Scientist: The target is the [ribosomal protein bS18]-alanine N-acetyltransferase from Burkholderiales: MSLSSVQAELLLQPMQTADVEAVLGIEQRVYEFPWTRGNFIDSLAAGYAAQVLRAEDGQLLGYFLAMEGVGELHLLNITVAPEFQGQGHARRMLDALQAQARRLACEQIWLEVRQSNARARAIYLRYGFTEVGQRRAYYPAAQGQREDAVLMSLRLDAAAHGEGAA

The starting design is an 82-residue minibinder: MRTEAEKREYYAKQEEGLARILSNPESTGPFRIHPQTQITQIYAVVGKPEKHREAAEQLVELLREDGLDEEADEIEELLAAN

The predicted pose of the binder on its target:
């Protein structure tokens, strides 16, 4: 019988090349226009902040990748496997991303999200992101059409020196 | 948090990794736009105006190839203002 397994259910770990097949399996189920294997491999080689969220038994629950910019972190992909959505995993990964951004003394975190993705937009708004702009026709869509992106930002400098970072 | 030496090292690592993505012929579409945008910004911040202009011109080309003409126009206007 395991004495310790109940308390350490979830692990956030650096994404490695060996994770890419499992990540791609989720990516292809979640998105109509998924990232390619090459996109993931190149992202790791470029040193992006990339992590996988796993249960203690090794089950892949989600992942994220972010590009470090000048004074900012740009969230490029954050994904929870469909069968594990609605359980706080996105927030868990956003917390890790924010901690990374604060370690780097970033002033904000940026992301784009499809205008039609009401679920993701609600998650980001509740987390503390604000909608700050729009990029017209940014995403590919069905039948050769395009979809607008909503640009969102989480400002860190307003709370960076206070006690409210937790 | 970062010293000037650490910032220089960070920008150099970023430049190298982003250039690797941009040189990969299998990278297509919007996946190239973020790296190109970021490398353009790095060149502006580190004070490399010739590389900045070259990177911004490449960004315009990528945007037009992807049909994002309004964004390309905005970048060209910024280049003309400099």
């Amino acid at each position: 019988m395991s004495l310790s397994s109940v308390q350490a259910e979830l692990l956030l770990q650096p994404m490695q090349t060996a994770d890419v097949e499992a990540v791609l399996g989720i990516e292809q189920r979640v998105y109509e226009f998924p990232w390619t294997r090459g996109n993931f491999i190149d992202s790791l080689a470029a040193g992006y902040a990339a992590q996988v969220l796993r249960a203690e038994d090794g089950q892949l629950l989600g992942y994220f990748l972010a590009m470090e910019g000048v004074g900012e972190l740009h969230l490029l992909n954050i994904t929870v496997a469909p069968e594990f959505q609605g359980q706080g995993h996105a927030r868990r990964m956003l917390d890790a991303l924010q901690a990374q951004a604060r370690r780097l003394a970033c002033e904000q975190i940026w992301l784009e999200v499809r205008q039609s993705n009401a679920r993701a937009r609600a998650i980001y708004l509740r987390y503390g992101f604000t909608e700050v702009g729009q990029r017209r026709a940014y995403y590919p869509a069905a039948q050769g059409q395009r979809e607008d992106a909503v640009l969102m930002s989480l400002r860190l400098d307003a709370a960076a020196h206070g006690e409210g970072a937790a | 948090m970062r010293t000037e030496a650490e910032k220089r090292e960070y920008y150099a690592k970023q430049e190298e990794g982003l250039a690797r993505i941009l040189s990969n012929p299998e990278s297509t579409g919007p996946f190239r736009i973020h790296p190109q945008t970021q490398i353009t910004q790095i060149y502006a911040v580190v004070g490399k105006p010739e590389k900045h202009r070259e990177a911004a011109e490449q960004l315009v080309e990528l945007l037009r190839e992807d049909g994002l003409d309004e964004e390309a126009d905005e970048i060209e206007e910024l280049l003309a203002a400099n």

Where do they meet?

Colleague: The binder's first helix lies against target D42, A45, Y48 and E68. Its second helix reaches target W35, N39, M67, V70 and Y138, among others, while its later helices form salt bridges with target R135 and R146. All structures and outcomes here are computed, and none has been confirmed by experiment.

Scientist: The first round is D66N, in the binder's third helix. What happens?

Colleague: Computed binding goes up, and this becomes the parent sequence. The aspartate has a salt bridge with target R146, whereas the asparagine only grazes target A137 and R146. Binder R2 also loses its salt bridge with target E68. These contacts don't explain the gain.

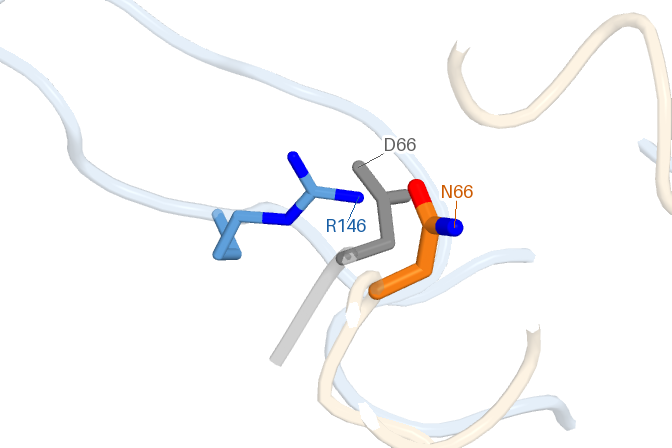
D66N near target R146, with the old side chain in gray, the new one in orange and target residues in blue. Throughout, dashed lines are the polar contacts of just the one model drawn; the text counts only contacts that most of the models share.

Scientist: What about P30A, in the second helix?

Colleague: The predicted effect is neutral, so the parent sequence stays. Proline lightly brushes target Y138, P140 and R146, and alanine brushes only Y138. Such faint contacts probably leave little to lose.

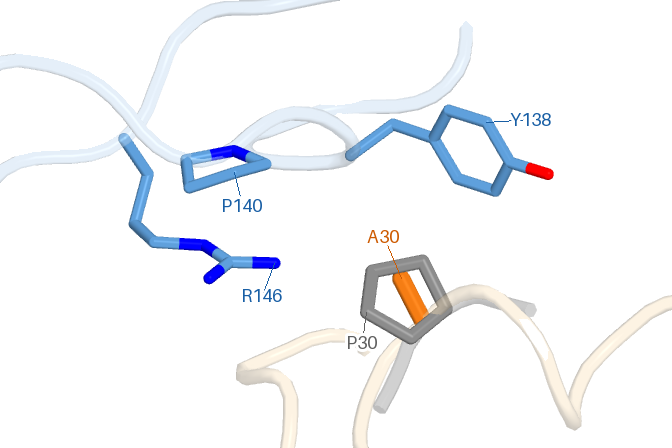
P30A with target Y138, P140 and R146.

Scientist: And L68S, in the loop after the third helix?

Colleague: It outperforms in silico and is carried forward. Leucine rests against target Y138, while the small, polar serine just skims target R136. Elsewhere, binder R2 regains its salt bridge with target E68, and binder L18 settles against target Y48. The benefit may come from how the whole binder sits, since serine itself adds little contact.

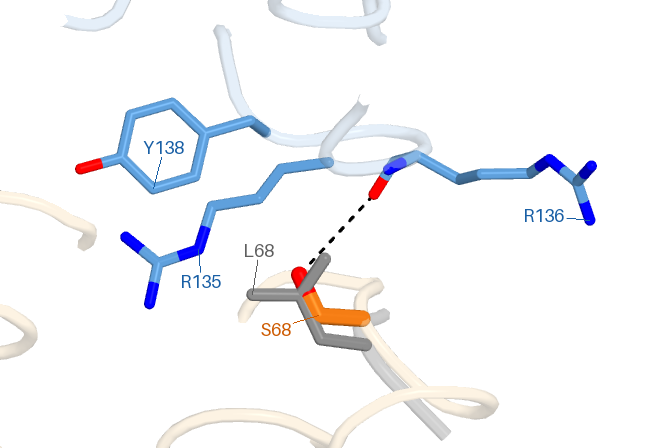
L68S with target R135, R136 and Y138.

Scientist: How does S27H fare, in the loop between the first two helices?

Colleague: It is predicted to boost binding, and it joins the parent sequence. Serine hardly reaches target N39 and D42. Histidine hydrogen-bonds to both and lies against target G38 and D42, while binder P30 gains packing with target Y138 and P140. A longer polar side chain seems to span a gap that serine leaves open.

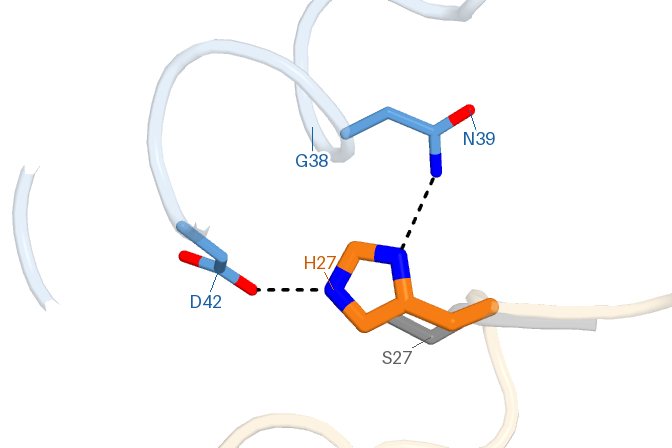
S27H with target G38, N39 and D42.

Scientist: Suppose that histidine becomes asparagine, H27N.

Colleague: Computed binding is about level, and histidine stays. Asparagine gives up the packing against target G38 and D42 but keeps the hydrogen bonds to N39 and D42, and binder I21 picks up target A46. This suggests that the hydrogen bonds matter more than the ring.

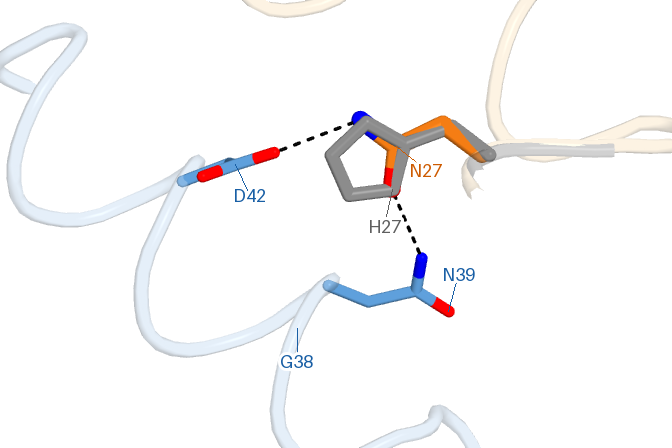
H27N with target G38, N39 and D42.

Scientist: What does Q14Y do in the first helix?

Colleague: The predicted effect is strongly negative, so the mutation is dropped. Glutamine hydrogen-bonds to the backbone of target E68. Tyrosine hydrogen-bonds to E68 and presses against it, and binder I21 gains target A46, but the bond to the backbone is gone. That particular bond may be important, or the rigid ring may fit poorly here.

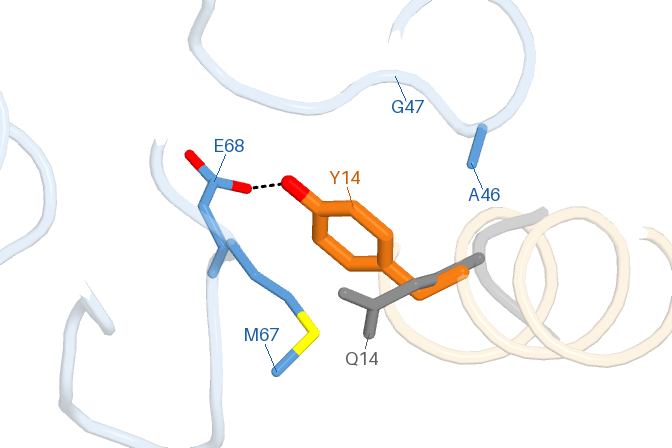
Q14Y with target A46, G47, M67 and E68.

Scientist: Back at binder position 30, how does P30L compare?

Colleague: It performs much like the parent sequence in silico and isn't kept. Proline by now sits against target Y138 and P140, and leucine adds Y139. With alanine also making no difference, this position appears tolerant of nonpolar side chains of various sizes.

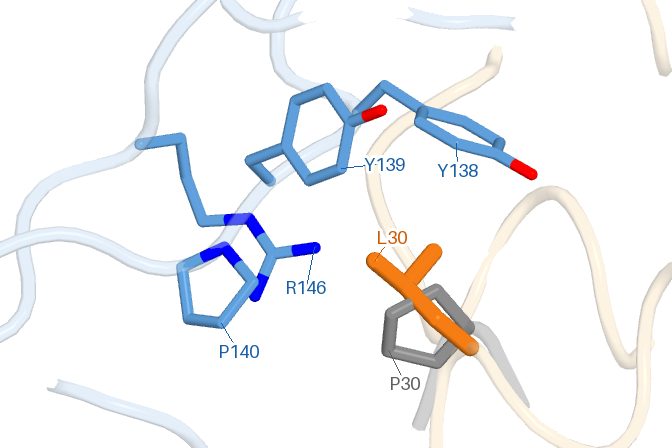
P30L with target Y138, Y139, P140 and R146.

Scientist: And its neighbor, with F31Q?

Colleague: Predicted binding is essentially unchanged, and phenylalanine remains. The ring lies against target W35 and N39, whereas glutamine hydrogen-bonds to N39. Binder E26 gains packing with target T36 and G38, and binder G67 forms a backbone hydrogen bond with target R136. In exchange, binder H27, P30 and N66 lose contacts with target G38, P140 and R146, respectively. The gains and losses may cancel.

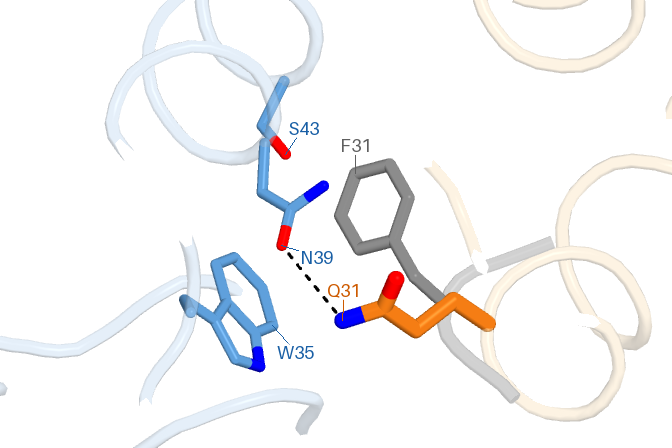
F31Q with target W35, N39 and S43.

Scientist: What comes of P35V, also in the second helix?

Colleague: Computed binding goes down sharply, so proline stays. It only grazes target Y48 and M67, and valine grazes just Y48. Binder H34 loses its packing with target M67, although binder H34 and N66 gain hydrogen bonds to target Y138, and binder I21 gains target A46. The contacts don't readily explain so large a drop. Proline restricts the backbone, so it may shape the helix in a way valine cannot.

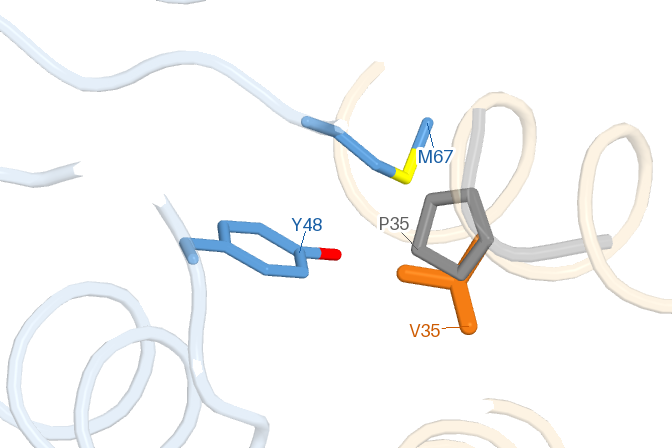
P35V with target Y48 and M67.

Scientist: How about N24K, in the loop after the first helix?

Colleague: The predicted effect is positive, and lysine enters the parent sequence. Asparagine hydrogen-bonds to target D42, while lysine lies along it and forms a salt bridge. Pairing a positive charge with that acid is a plausible source of the gain. Meanwhile, binder I21 gains target A46, binder P30 trades target P140 for Y139, and binder H34 hydrogen-bonds to target Y138.

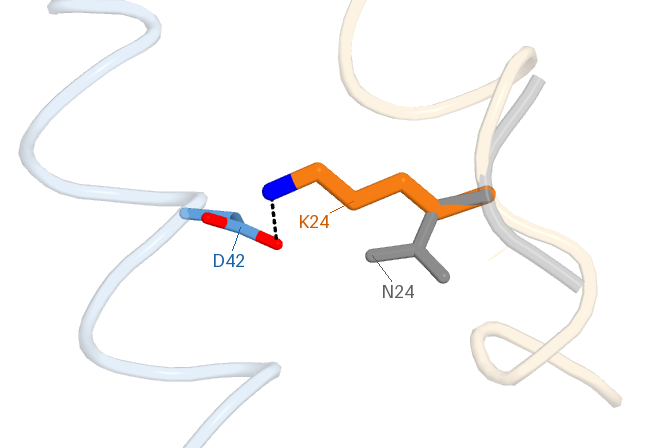
N24K with target D42.

Scientist: Does R20Q, in the first helix, change anything?

Colleague: Computed binding holds about steady, and the mutation is set aside. Arginine only skims target A45, and glutamine makes no lasting contact. Binder H34 loses its packing with target H74, and binder E70 its salt bridge with target R136, at no evident cost. Position 20 looks peripheral.

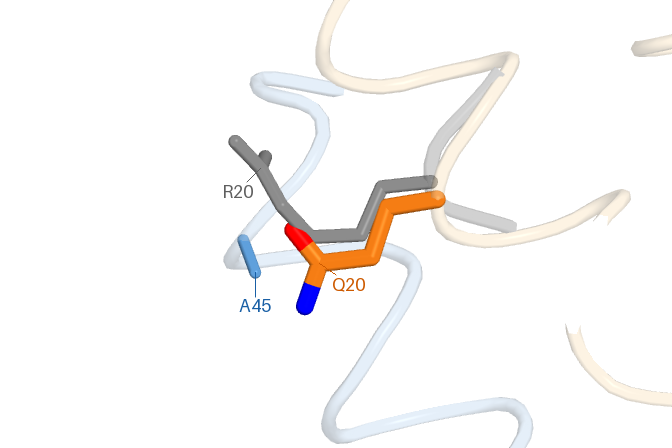
R20Q with target A45.

Scientist: And G17S, a turn earlier in that helix?

Colleague: The predicted effect is negligible, so glycine stays. It scarcely meets target A46, whereas serine nestles against it. Binder I21 loses its contact with target D42, however, which may offset the small addition.

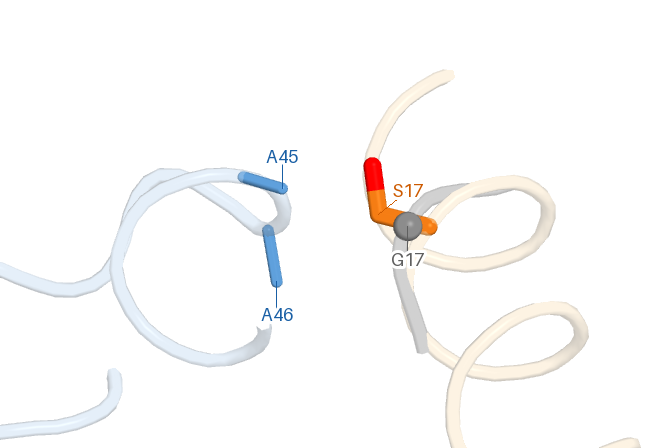
G17S with target A45 and A46.

Scientist: What happens with I21V?

Colleague: It roughly matches the parent sequence in silico and is not adopted. Isoleucine, in the first helix, covers target D42, A46 and Y48, while the shorter valine reaches only D42. The extra nonpolar contact apparently counts for little.

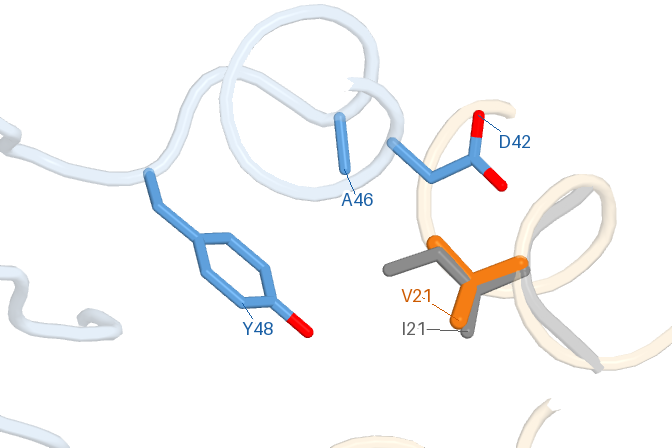
I21V with target D42, A46 and Y48.

Scientist: Returning to the third helix, what about N66A?

Colleague: It is predicted to diminish binding greatly, so asparagine is retained. In the current parent sequence, N66 hydrogen-bonds to the backbone of target Y138, and to target R146 through both its side chain and its backbone. Alanine merely brushes target R136 and Y138. Binder Q38 gains a hydrogen bond to the backbone of target E68, but binder I21, H27 and H34 lose packing with target A46, G38 and H74, respectively. Since asparagine also beats aspartate, the site seems to favor a neutral amide, which can both donate and accept hydrogen bonds.

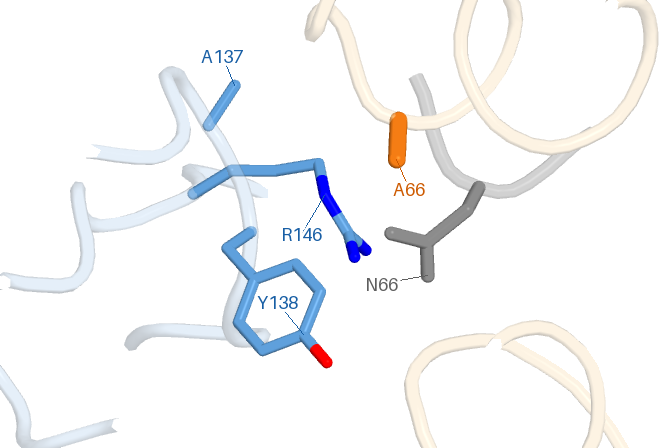
N66A with target A137, Y138 and R146.

Scientist: How does F31N do, in the second helix?

Colleague: It underperforms in silico by a wide margin and is discarded. Phenylalanine rests against target W35 and N39, but with asparagine the complex has no reliable predicted arrangement, so new contacts can't be described. Because glutamine is tolerated, polarity alone is an unlikely cause. Asparagine may be too short, or less suited to a helix.

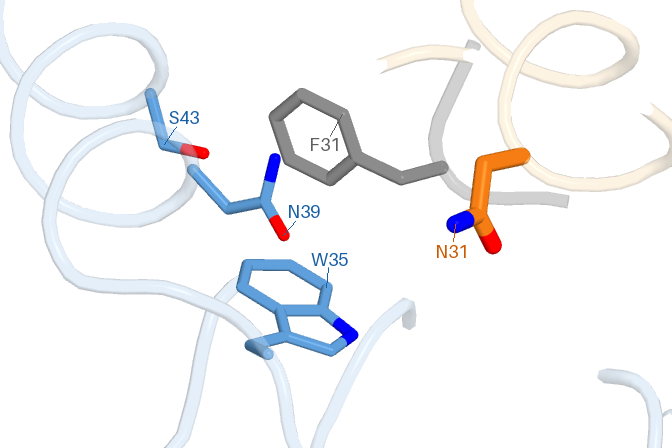
F31N with target W35, N39 and S43.

Scientist: And V45D, farther along that helix?

Colleague: Computed binding goes down, and valine stays. It makes a hydrophobic contact with target V70, which aspartate almost entirely loses. A carboxylate prefers water or a polar partner, so it is probably a poor match for that nonpolar side chain.

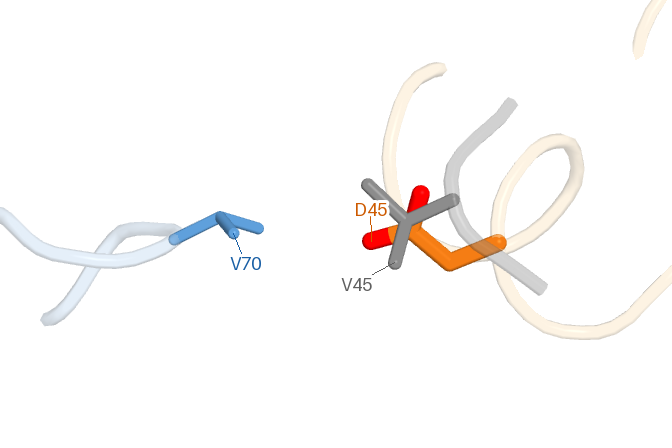
V45D with target V70.

Scientist: Which design comes out best overall?

Colleague: The one carrying N24K/S27H/D66N/L68S. It far outperforms the starting design in silico, and its interface is predicted with confidence. Its sequence is: MRTEAEKREYYAKQEEGLARILSKPEHTGPFRIHPQTQITQIYAVVGKPEKHREAAEQLVELLRENGSDEEADEIEELLAAN

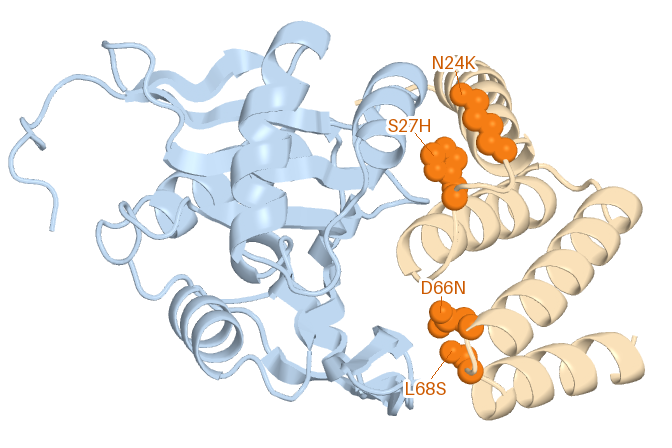
The whole final complex, with the target in pale blue, the binder in pale orange and the side chains that differ from the start as orange spheres.

Scientist: So what does this target want from a binder?

Colleague: The predictions favor well-placed polar side chains. Target D42 suits a positive charge at binder position 24, and target N39 and D42 suit a hydrogen-bonding histidine or asparagine at 27. Target Y138 and R146 favor asparagine at 66, with serine preferred over leucine at nearby 68. The backbone of target E68 pairs with glutamine at 14.

The predictions also favor a nonpolar side chain at binder position 45 against target V70, proline at 35, and phenylalanine or glutamine at 31, near target W35 and N39. Binder H34 sits among target M67, H74, L76, E112 and Y138, and binder R2, E70 and E71 form salt bridges with target E68, R136 and R135, though no round tests those binder residues directly. Binder positions 17, 20, 21 and 30 tolerate the mutations tried, and extra packing at 17 or 30 brings no computed gain.

The binder substitutions to avoid, according to the predictions, are tyrosine at 14, asparagine at 31, valine at 35, alanine at 66 and, less severely, aspartate at 45.